Interviewer: What is the target?

Designer: It is a DUF3928 domain-containing protein, or possibly one domain of it. The site is mostly helical, with neighboring strands and loops, and the design facing it is a 92-residue minibinder.

Interviewer: Here is the target sequence: MYTLKIVSDREALYQFASYVRVVQGVEDVYVEVGEPLYEHPLMKFYVHIKLKETYEQHKALQEIARLVELGRFTYVHYRNDEIEEAFEAVKYESFKK

And here is the starting binder: GPPPSLMSIVNLLLHLYIKVVAMRNAGVSPARIRRAADRRVALARRLLKRSPRNGRPLRRILERAFDRYERTGDVDVLFRAASEVGDAIADD

Computed backbone of the complex, before any changes:
């Protein structure tokens, strides 16, 4: 499961989430509302996306990338804990060499 | 941990692409985007060295894309290569 932290207005965020929910290979989408930011109407949202393990996840990611590209977001931060752990493991091994 | 598969590296590159596109849309400078991407590409490249070498020339597609990214900073090359390799694995 991975999380997009998005700063946008509510309408743009829920439109994005609704499109992601129908992407083939997406198992679940959960939207968590964060605290408002400095400038109304912008809000912080956490969009948690779970991909089906048995589906070609890269195809789902290709479509999600298109949706992010078309979105009118002020800020998007990608986070995937499983991927970050993999990158940290490789980084640690690099220091040993 | 277990050695990464080519598909896992494909997925890492697609996640990186999503991050880069998001940074572009947010108006982050090309230089800052390049620095953030370079670090993750370097790690993905090291993961590729650890992946199993059997089977297909798909590894070569990724290696060439990494080389081209290093020269140009063009993340779209990584997206296209990752997509090509992922599609080839899935169609098998």
């Amino acid at each position: 499961m991975y999380t997009l932290k998005i700063v946008s207005d509510r309408e743009a965020l829920y439109q994005f989430a609704s499109y992601v929910r129908v992407v083939q290979g997406v198992e679940d989408v959960y939207v968590e509302v964060g605290e408002p930011l400095y400038e109304h109407p912008l809000m912080k949202f956490y969009v948690h996306i779970k991909l089906k393990e048995t589906y070609e996840q890269h195809k789902a990611l290709q479509e999600i990338a298109r949706l992010v590209e078309l979105g009118r977001f002020t800020y998007v931060h990608y986070r995937n804990d499983e991927i970050e752990e993999a990158f940290e493991a490789v980084k640690y091994e690099s220091f040993k060499k | 941990g277990p050695p990464p598969s080519l598909m896992s590296i494909v997925n890492l590159l697609l996640h990186l692409y999503i991050k880069v596109v998001a940074m572009r849309n947010a108006g982050v400078s090309p230089a800052r985007i390049r620095r953030a991407a370079d670090r993750r590409v370097a790690l993905a490249r090291r993961l590729l060295k650890r992946s199993p070498r059997n089977g297909r020339p798909l590894r070569r597609i990724l290696e060439r894309a990494f080389d081209r990214y290093e020269r140009t900073g063009d993340v779209d090359v990584l997206f296209r290569a990752a997509s090509e390799v992922g599609d080839a694995i899935a169609d098998d």

How do they meet?

Designer: Binder helix 1 runs along target H58, L61 and A65 and reaches V76 and Y78. Helix 2 covers target F87 and V90, while helix 4 meets target H58 and Q62. All structures and outcomes here come from computation rather than experiment. Each variant is compared with the template, the best design so far.

Interviewer: Binder N25, in helix 1, hydrogen-bonds to the backbone of target V68 and E69. Does the N25G variant lose affinity?

Designer: No, predicted affinity is about the same, and the template stays. Glycine only grazes target F73, and binder H15 loses its hydrogen bond to target Y78. The asparagine's bonds may do little more than repay the cost of shedding water.

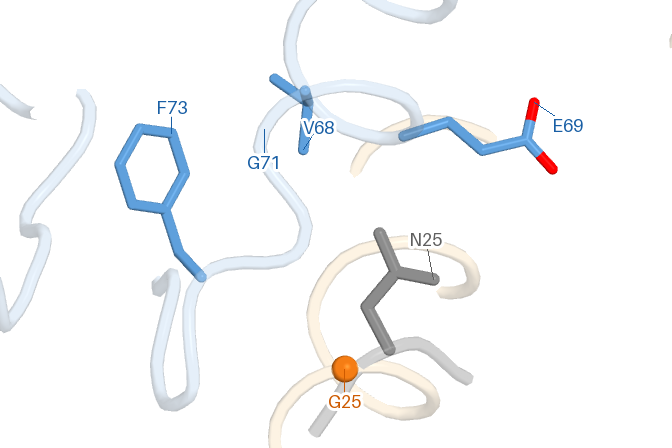
N25G near target V68, E69 and F73, with the old side chain gray, the new one orange and target residues blue. Here and below, any dashes link polar atoms that lie close in one sampled model; the text follows the consensus of the predictions, so the two can differ.

Interviewer: Binder I18, in helix 1, rests against target L61 and A65. I18V: keep or toss?

Designer: Toss; predicted binding worsens. No reliable pose emerges. Valine is one carbon smaller and might leave a gap in this template.

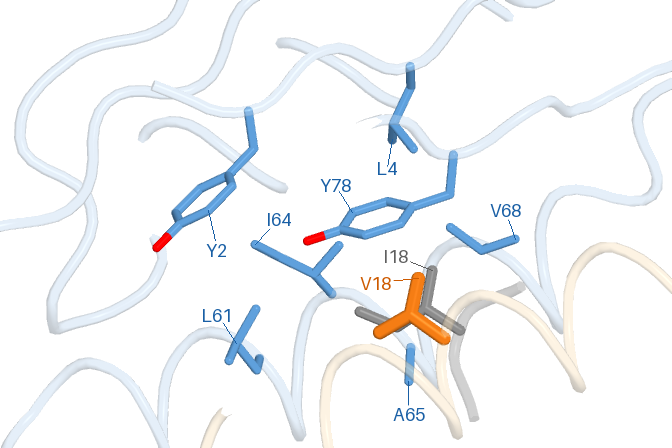
I18V among target L61, I64, A65 and Y78.

Interviewer: Binder R40, in helix 2, forms a salt bridge with target E84 and lies against F87. What is the expected outcome of R40K?

Designer: Probably unchanged binding, so arginine stays. Lysine makes both contacts, suggesting that either long, positive side chain serves.

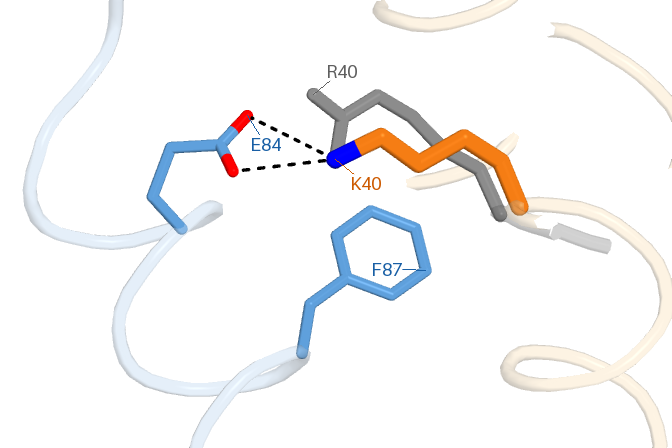
R40K beside target E84 and F87.

Interviewer: Binder M7, early in helix 1, touches target H58. Does binding get worse or better with M7Y?

Designer: Better, the prediction says, and this becomes the template. Tyrosine lies against target Y55 and H58 and hydrogen-bonds to the H58 side chain and the backbone of Y55, Q57 and H58. Binder N11 gains a hydrogen bond to target Q57, though binder R46 loses one to target S94. A ring with a polar tip seems to suit this mix of aromatic side chains and accessible backbone.

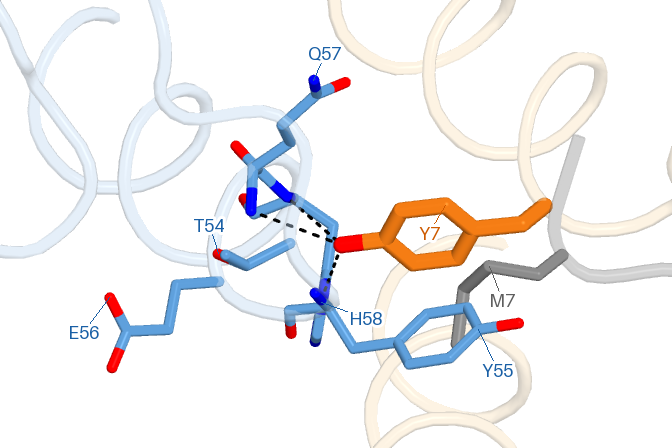
M7Y beside target Y55, Q57 and H58.

Interviewer: Binder L14, in helix 1, sits against target H58, L61 and Q62. Assess whether L14D damages binding.

Designer: It doesn't; modelled binding is stable, and leucine stays. Aspartate still touches target H58 and L61 and hydrogen-bonds to H58, while binder D91 gains a salt bridge with target K59. Binder Y7 and G86 each lose a hydrogen bond to target H58, so gains and losses may cancel.

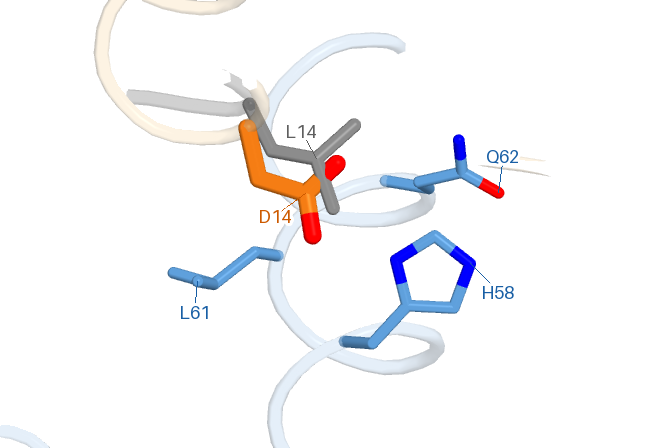
L14D beside target H58, L61 and Q62.

Interviewer: Binder Y7 bonds to target Y55, Q57 and H58, and binder L47, in helix 2, touches target A86. Would you keep Y7I+L47F or drop it?

Designer: Drop it; predicted binding suffers badly. Isoleucine hardly reaches target H58, while phenylalanine contacts target A86 and V90. Losing tyrosine's hydrogen bonds is a plausible cause, but the pair leaves the blame unsettled.

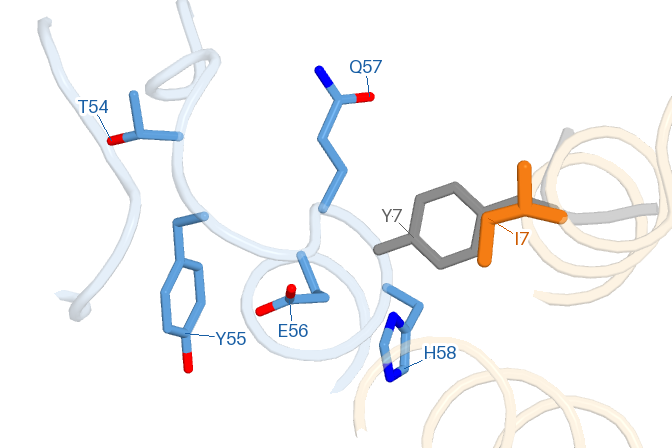
Y7I near target Y55, Q57 and H58.

Interviewer: Binder I18 now contacts target L61, I64 and A65, while binder A90, in helix 4, just brushes target Y55 and H58. Does I18V+A90E lose affinity?

Designer: No, it gains predicted affinity, and both edits enter the template. Valine retains target I64 and A65. Glutamate lies along target Y55, H58 and K59, forming a salt bridge with K59. That charge pairing may drive the gain, since I18V alone fares worse on the starting design, but no variant isolates A90E.

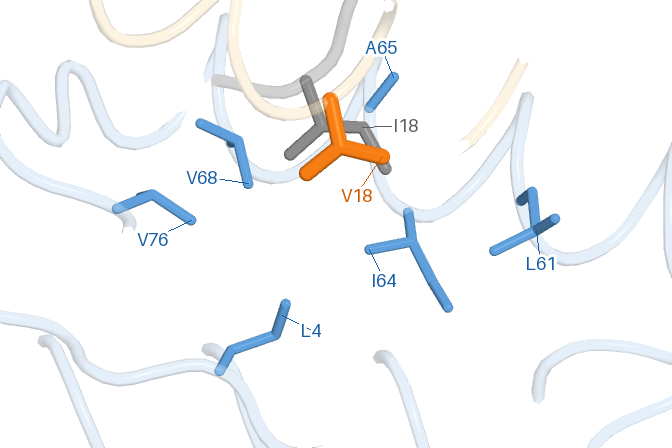
I18V among target L61, I64, A65 and V68.

Interviewer: Binder N11, in helix 1, touches target Q57, H58 and L61, hydrogen-bonding to Q57 and the H58 backbone. N11V: keep or toss?

Designer: Either. Computed binding is essentially unaffected, so asparagine stays. Valine simply leans on target Q57, which suggests those hydrogen bonds add little net benefit.

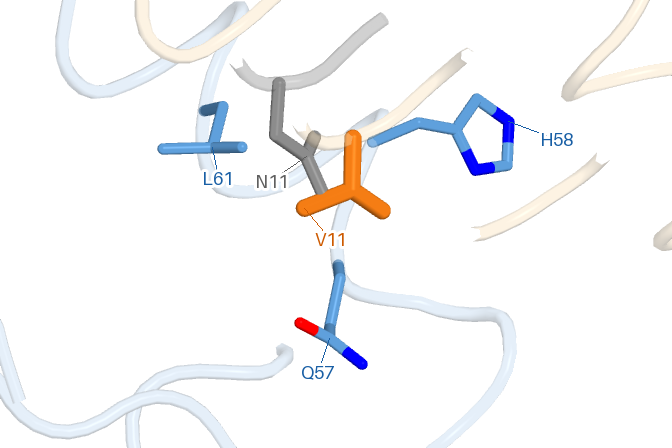
N11V beside target Q57, H58 and L61.

Interviewer: In helix 1, binder L14 contacts target H58, L61 and Q62, and binder Y17 covers target A65. What is the expected outcome of L14Q+Y17V?

Designer: Probably much weaker binding, so neither is kept. The binder's placement is uncertain. Both edits could remove nonpolar cover from the target helix, but their effects can't be separated.

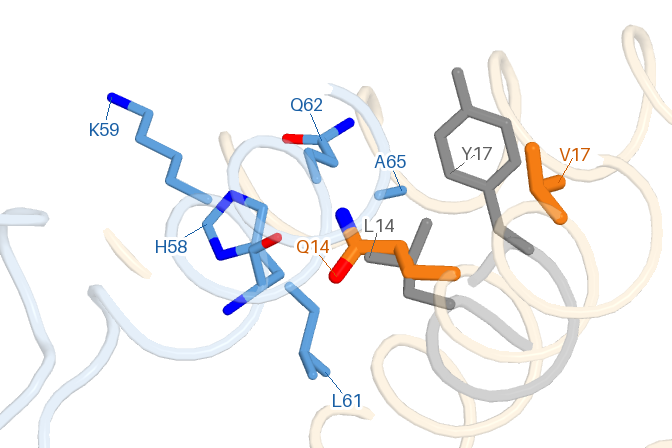
L14Q+Y17V laid onto the earlier design's pose, near target H58, L61, Q62 and A65.

Interviewer: Binder K19, in helix 1, only skims target V76. Is binding worse or better with K19V?

Designer: Far worse, by prediction, so lysine stays. Valine touches target Y78, and binder N25 trades a hydrogen bond to the backbone of target F73 for one to that of E69. These contacts don't explain so large a loss. Branching next to the backbone suits helices poorly, which may contribute.

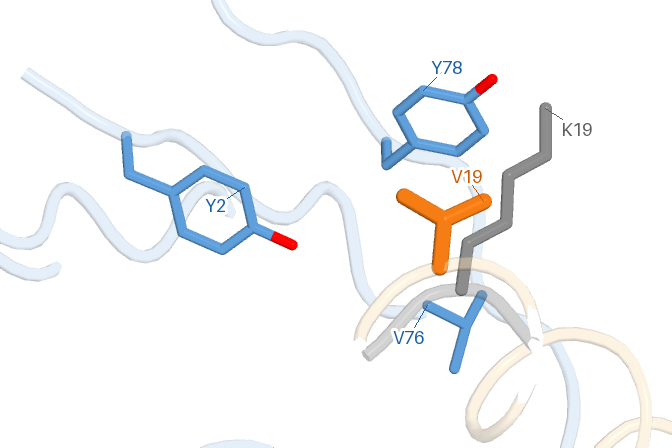
K19V near target Y2, V76 and Y78.

Interviewer: Binder Y7 both touches and hydrogen-bonds to target Y55, Q57 and H58. Assess whether Y7R damages binding.

Designer: It does; predicted binding suffers greatly, and tyrosine stays. Arginine touches only target Y55, and helix 4 loses some packing against target Y55 and K59. Arginine can donate hydrogen bonds, but its flexible chain apparently doesn't place them as the ring does.

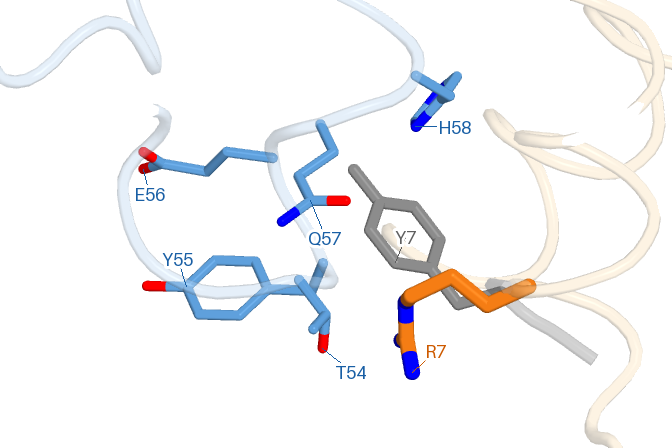
Y7R near target Y55, Q57 and H58.

Interviewer: Binder N25 now bonds to the backbone of target V68 and F73 and touches R72 and T74. Binder R50, in helix 2, forms a salt bridge with target E93. Would you keep N25Y+R50Y or drop it?

Designer: Drop it; modelled binding falls sharply. There is no dependable pose to read. Crowding by a ring or loss of the salt bridge could be responsible.

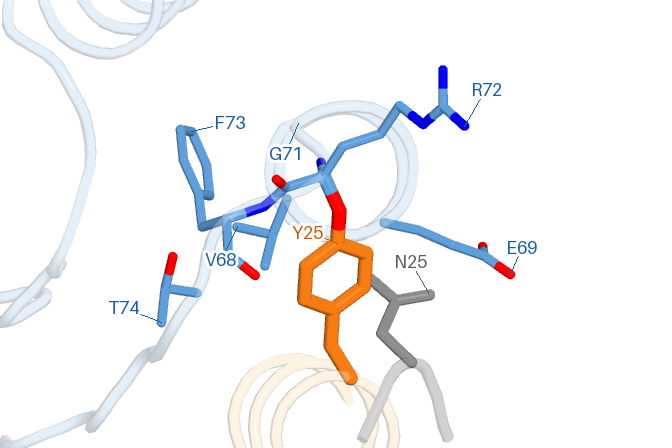
N25Y near target V68, R72, F73 and T74.

Interviewer: Binder N25 therefore still bonds to the backbone of target V68 and F73. Does N25V lose affinity?

Designer: No, it is predicted to gain affinity, and it becomes the template. Valine settles against target V76. Binder H15 hydrogen-bonds to target Y78, which binder V18 now touches too, and binder Y17 reaches target Q62. Since glycine here is neutral, the benefit plausibly comes from added nonpolar contact and a small reseating of helix 1.

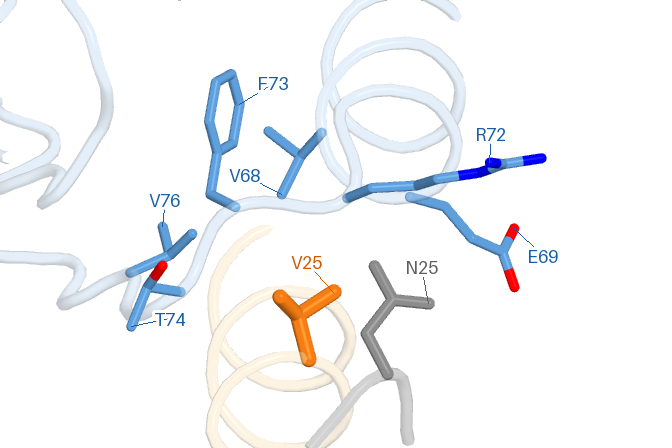
N25V near target V68, F73, T74 and V76.

Interviewer: Binder K19 now lies against target Y78. K19I: keep or toss?

Designer: Toss; computed binding worsens. Isoleucine still touches target Y78, but binder V18 loses target L61, while binder V25 gains target F73. Like valine, isoleucine branches next to the backbone and lacks lysine's charge, and either feature might matter.

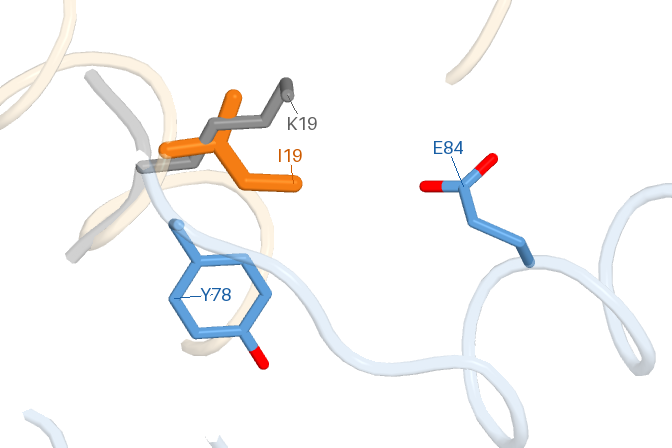
K19I near target Y78 and E84.

Interviewer: Binder Y7 retains its bonds to target Y55, Q57 and H58. What is the expected outcome of Y7L?

Designer: Probably greatly diminished binding, so the template holds. Leucine touches target Y55 without hydrogen bonding, and binder N11 loses its bond to target Q57. Nonpolar bulk alone seems a poor substitute for the ring and hydroxyl.

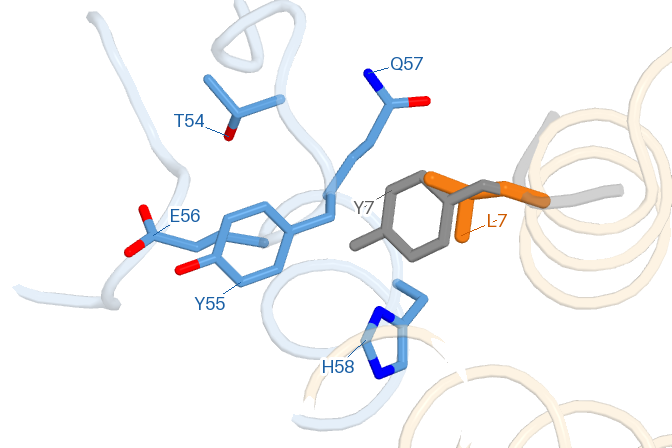
Y7L near target Y55, Q57 and H58.

Interviewer: Binder L14 still sits against target H58, L61 and Q62. Does binding get worse or better with L14E?

Designer: Much worse, the prediction says, and leucine stays. No trustworthy pose emerges. Charge alone is a weak explanation, because aspartate is tolerated on an earlier template. Glutamate's extra length may put its charge somewhere unsuitable, or this template may be less forgiving.

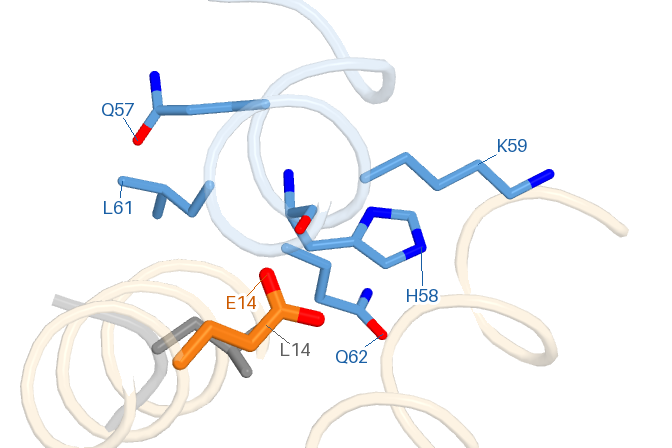
L14E laid onto the earlier design's pose, near target H58, L61 and Q62.

Interviewer: Binder V21, in helix 1, nestles among target A65, V68 and E69. Assess whether V21L damages binding.

Designer: It does; expected binding suffers severely, so valine stays. Leucine keeps target A65 and E69 but loses V68. Binder Y17 and V18 also lose target Q62 and L61, respectively, suggesting that the longer side chain props the helices apart.

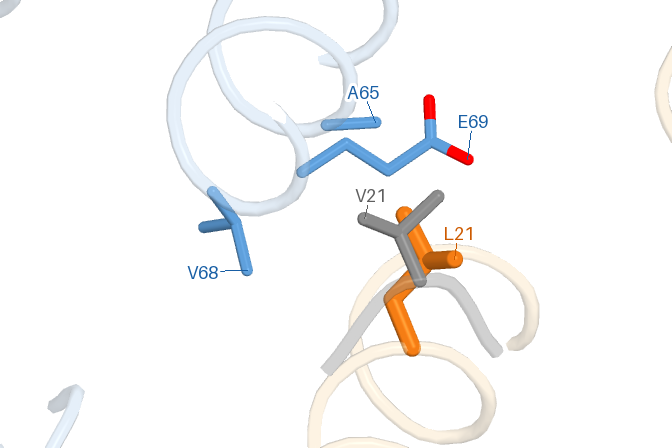
V21L beside target A65, V68 and E69.

Interviewer: Binder V18 contacts target L61, A65 and Y78, and binder V25 meets target V76. Would you keep V18M+V25M or drop it?

Designer: Drop it; predicted binding is far poorer. The binder has no clear placement. The methionines may overfill spaces that suit valine, though neither can be blamed individually.

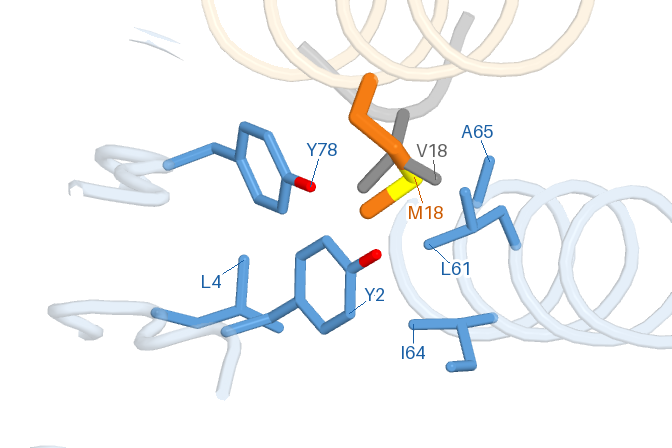
V18M among target L61, I64, A65 and Y78.

Interviewer: Binder N11 touches target Q57 and L61 and bonds to Q57 and the H58 backbone. Does N11H lose affinity?

Designer: Yes, much predicted affinity is lost, so asparagine stays. Histidine holds on only to target Q57. In helix 4, binder G86 loses its bond to target H58, and binder E90 loses packing against target K59 and approaches the like-charged target E56. Since valine is tolerated, the ring's bulk is a likelier cause than the missing bond from position 11.

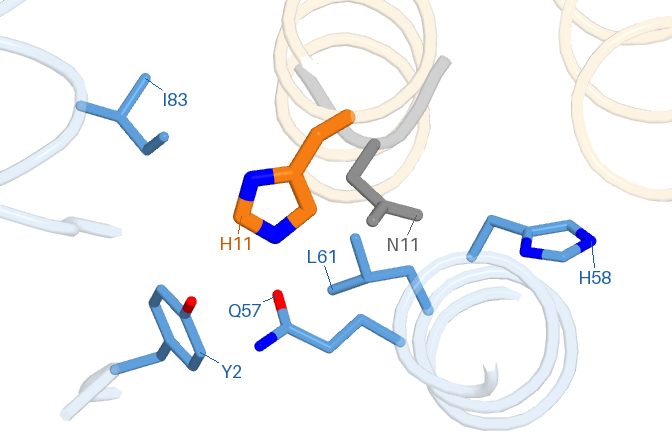
N11H near target Q57, H58 and L61.

Interviewer: Which design comes out best overall?

Designer: The one carrying M7Y+I18V+N25V+A90E. Its predicted binding is far better than the starting design's, and its interface is modelled with confidence.

Its sequence is: GPPPSLYSIVNLLLHLYVKVVAMRVAGVSPARIRRAADRRVALARRLLKRSPRNGRPLRRILERAFDRYERTGDVDVLFRAASEVGDAIEDD

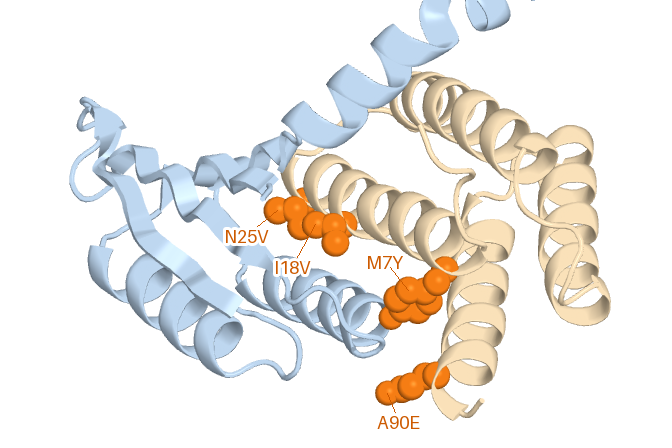
The final complex, with the target pale blue, the binder pale orange and side chains that differ from the start as orange spheres.

Interviewer: What does this target want from a binder?

Designer: The predictions favor a closely fitted helix 1, with tyrosine at binder position 7 bonding to target Y55, Q57 and H58. Further along, they favor compact nonpolar side chains: valine at 21 against target A65, V68 and E69, and valine at 25 against target V76. Leucine at 14 and lysine at 19 are worth retaining. Valine at 18 is favored only as tested together with glutamate at 90, which pairs with target K59. Binder H15 against target Y78 and helix 2 over target F87 and V90 round out the modelled interface.

Binder position 11 accepts asparagine or valine, and 40 accepts arginine or lysine in the starting design. The predictions disfavor leucine or arginine at 7, histidine at 11, glutamate at 14, valine or isoleucine at 19, leucine at 21, and paired methionines at 18 and 25.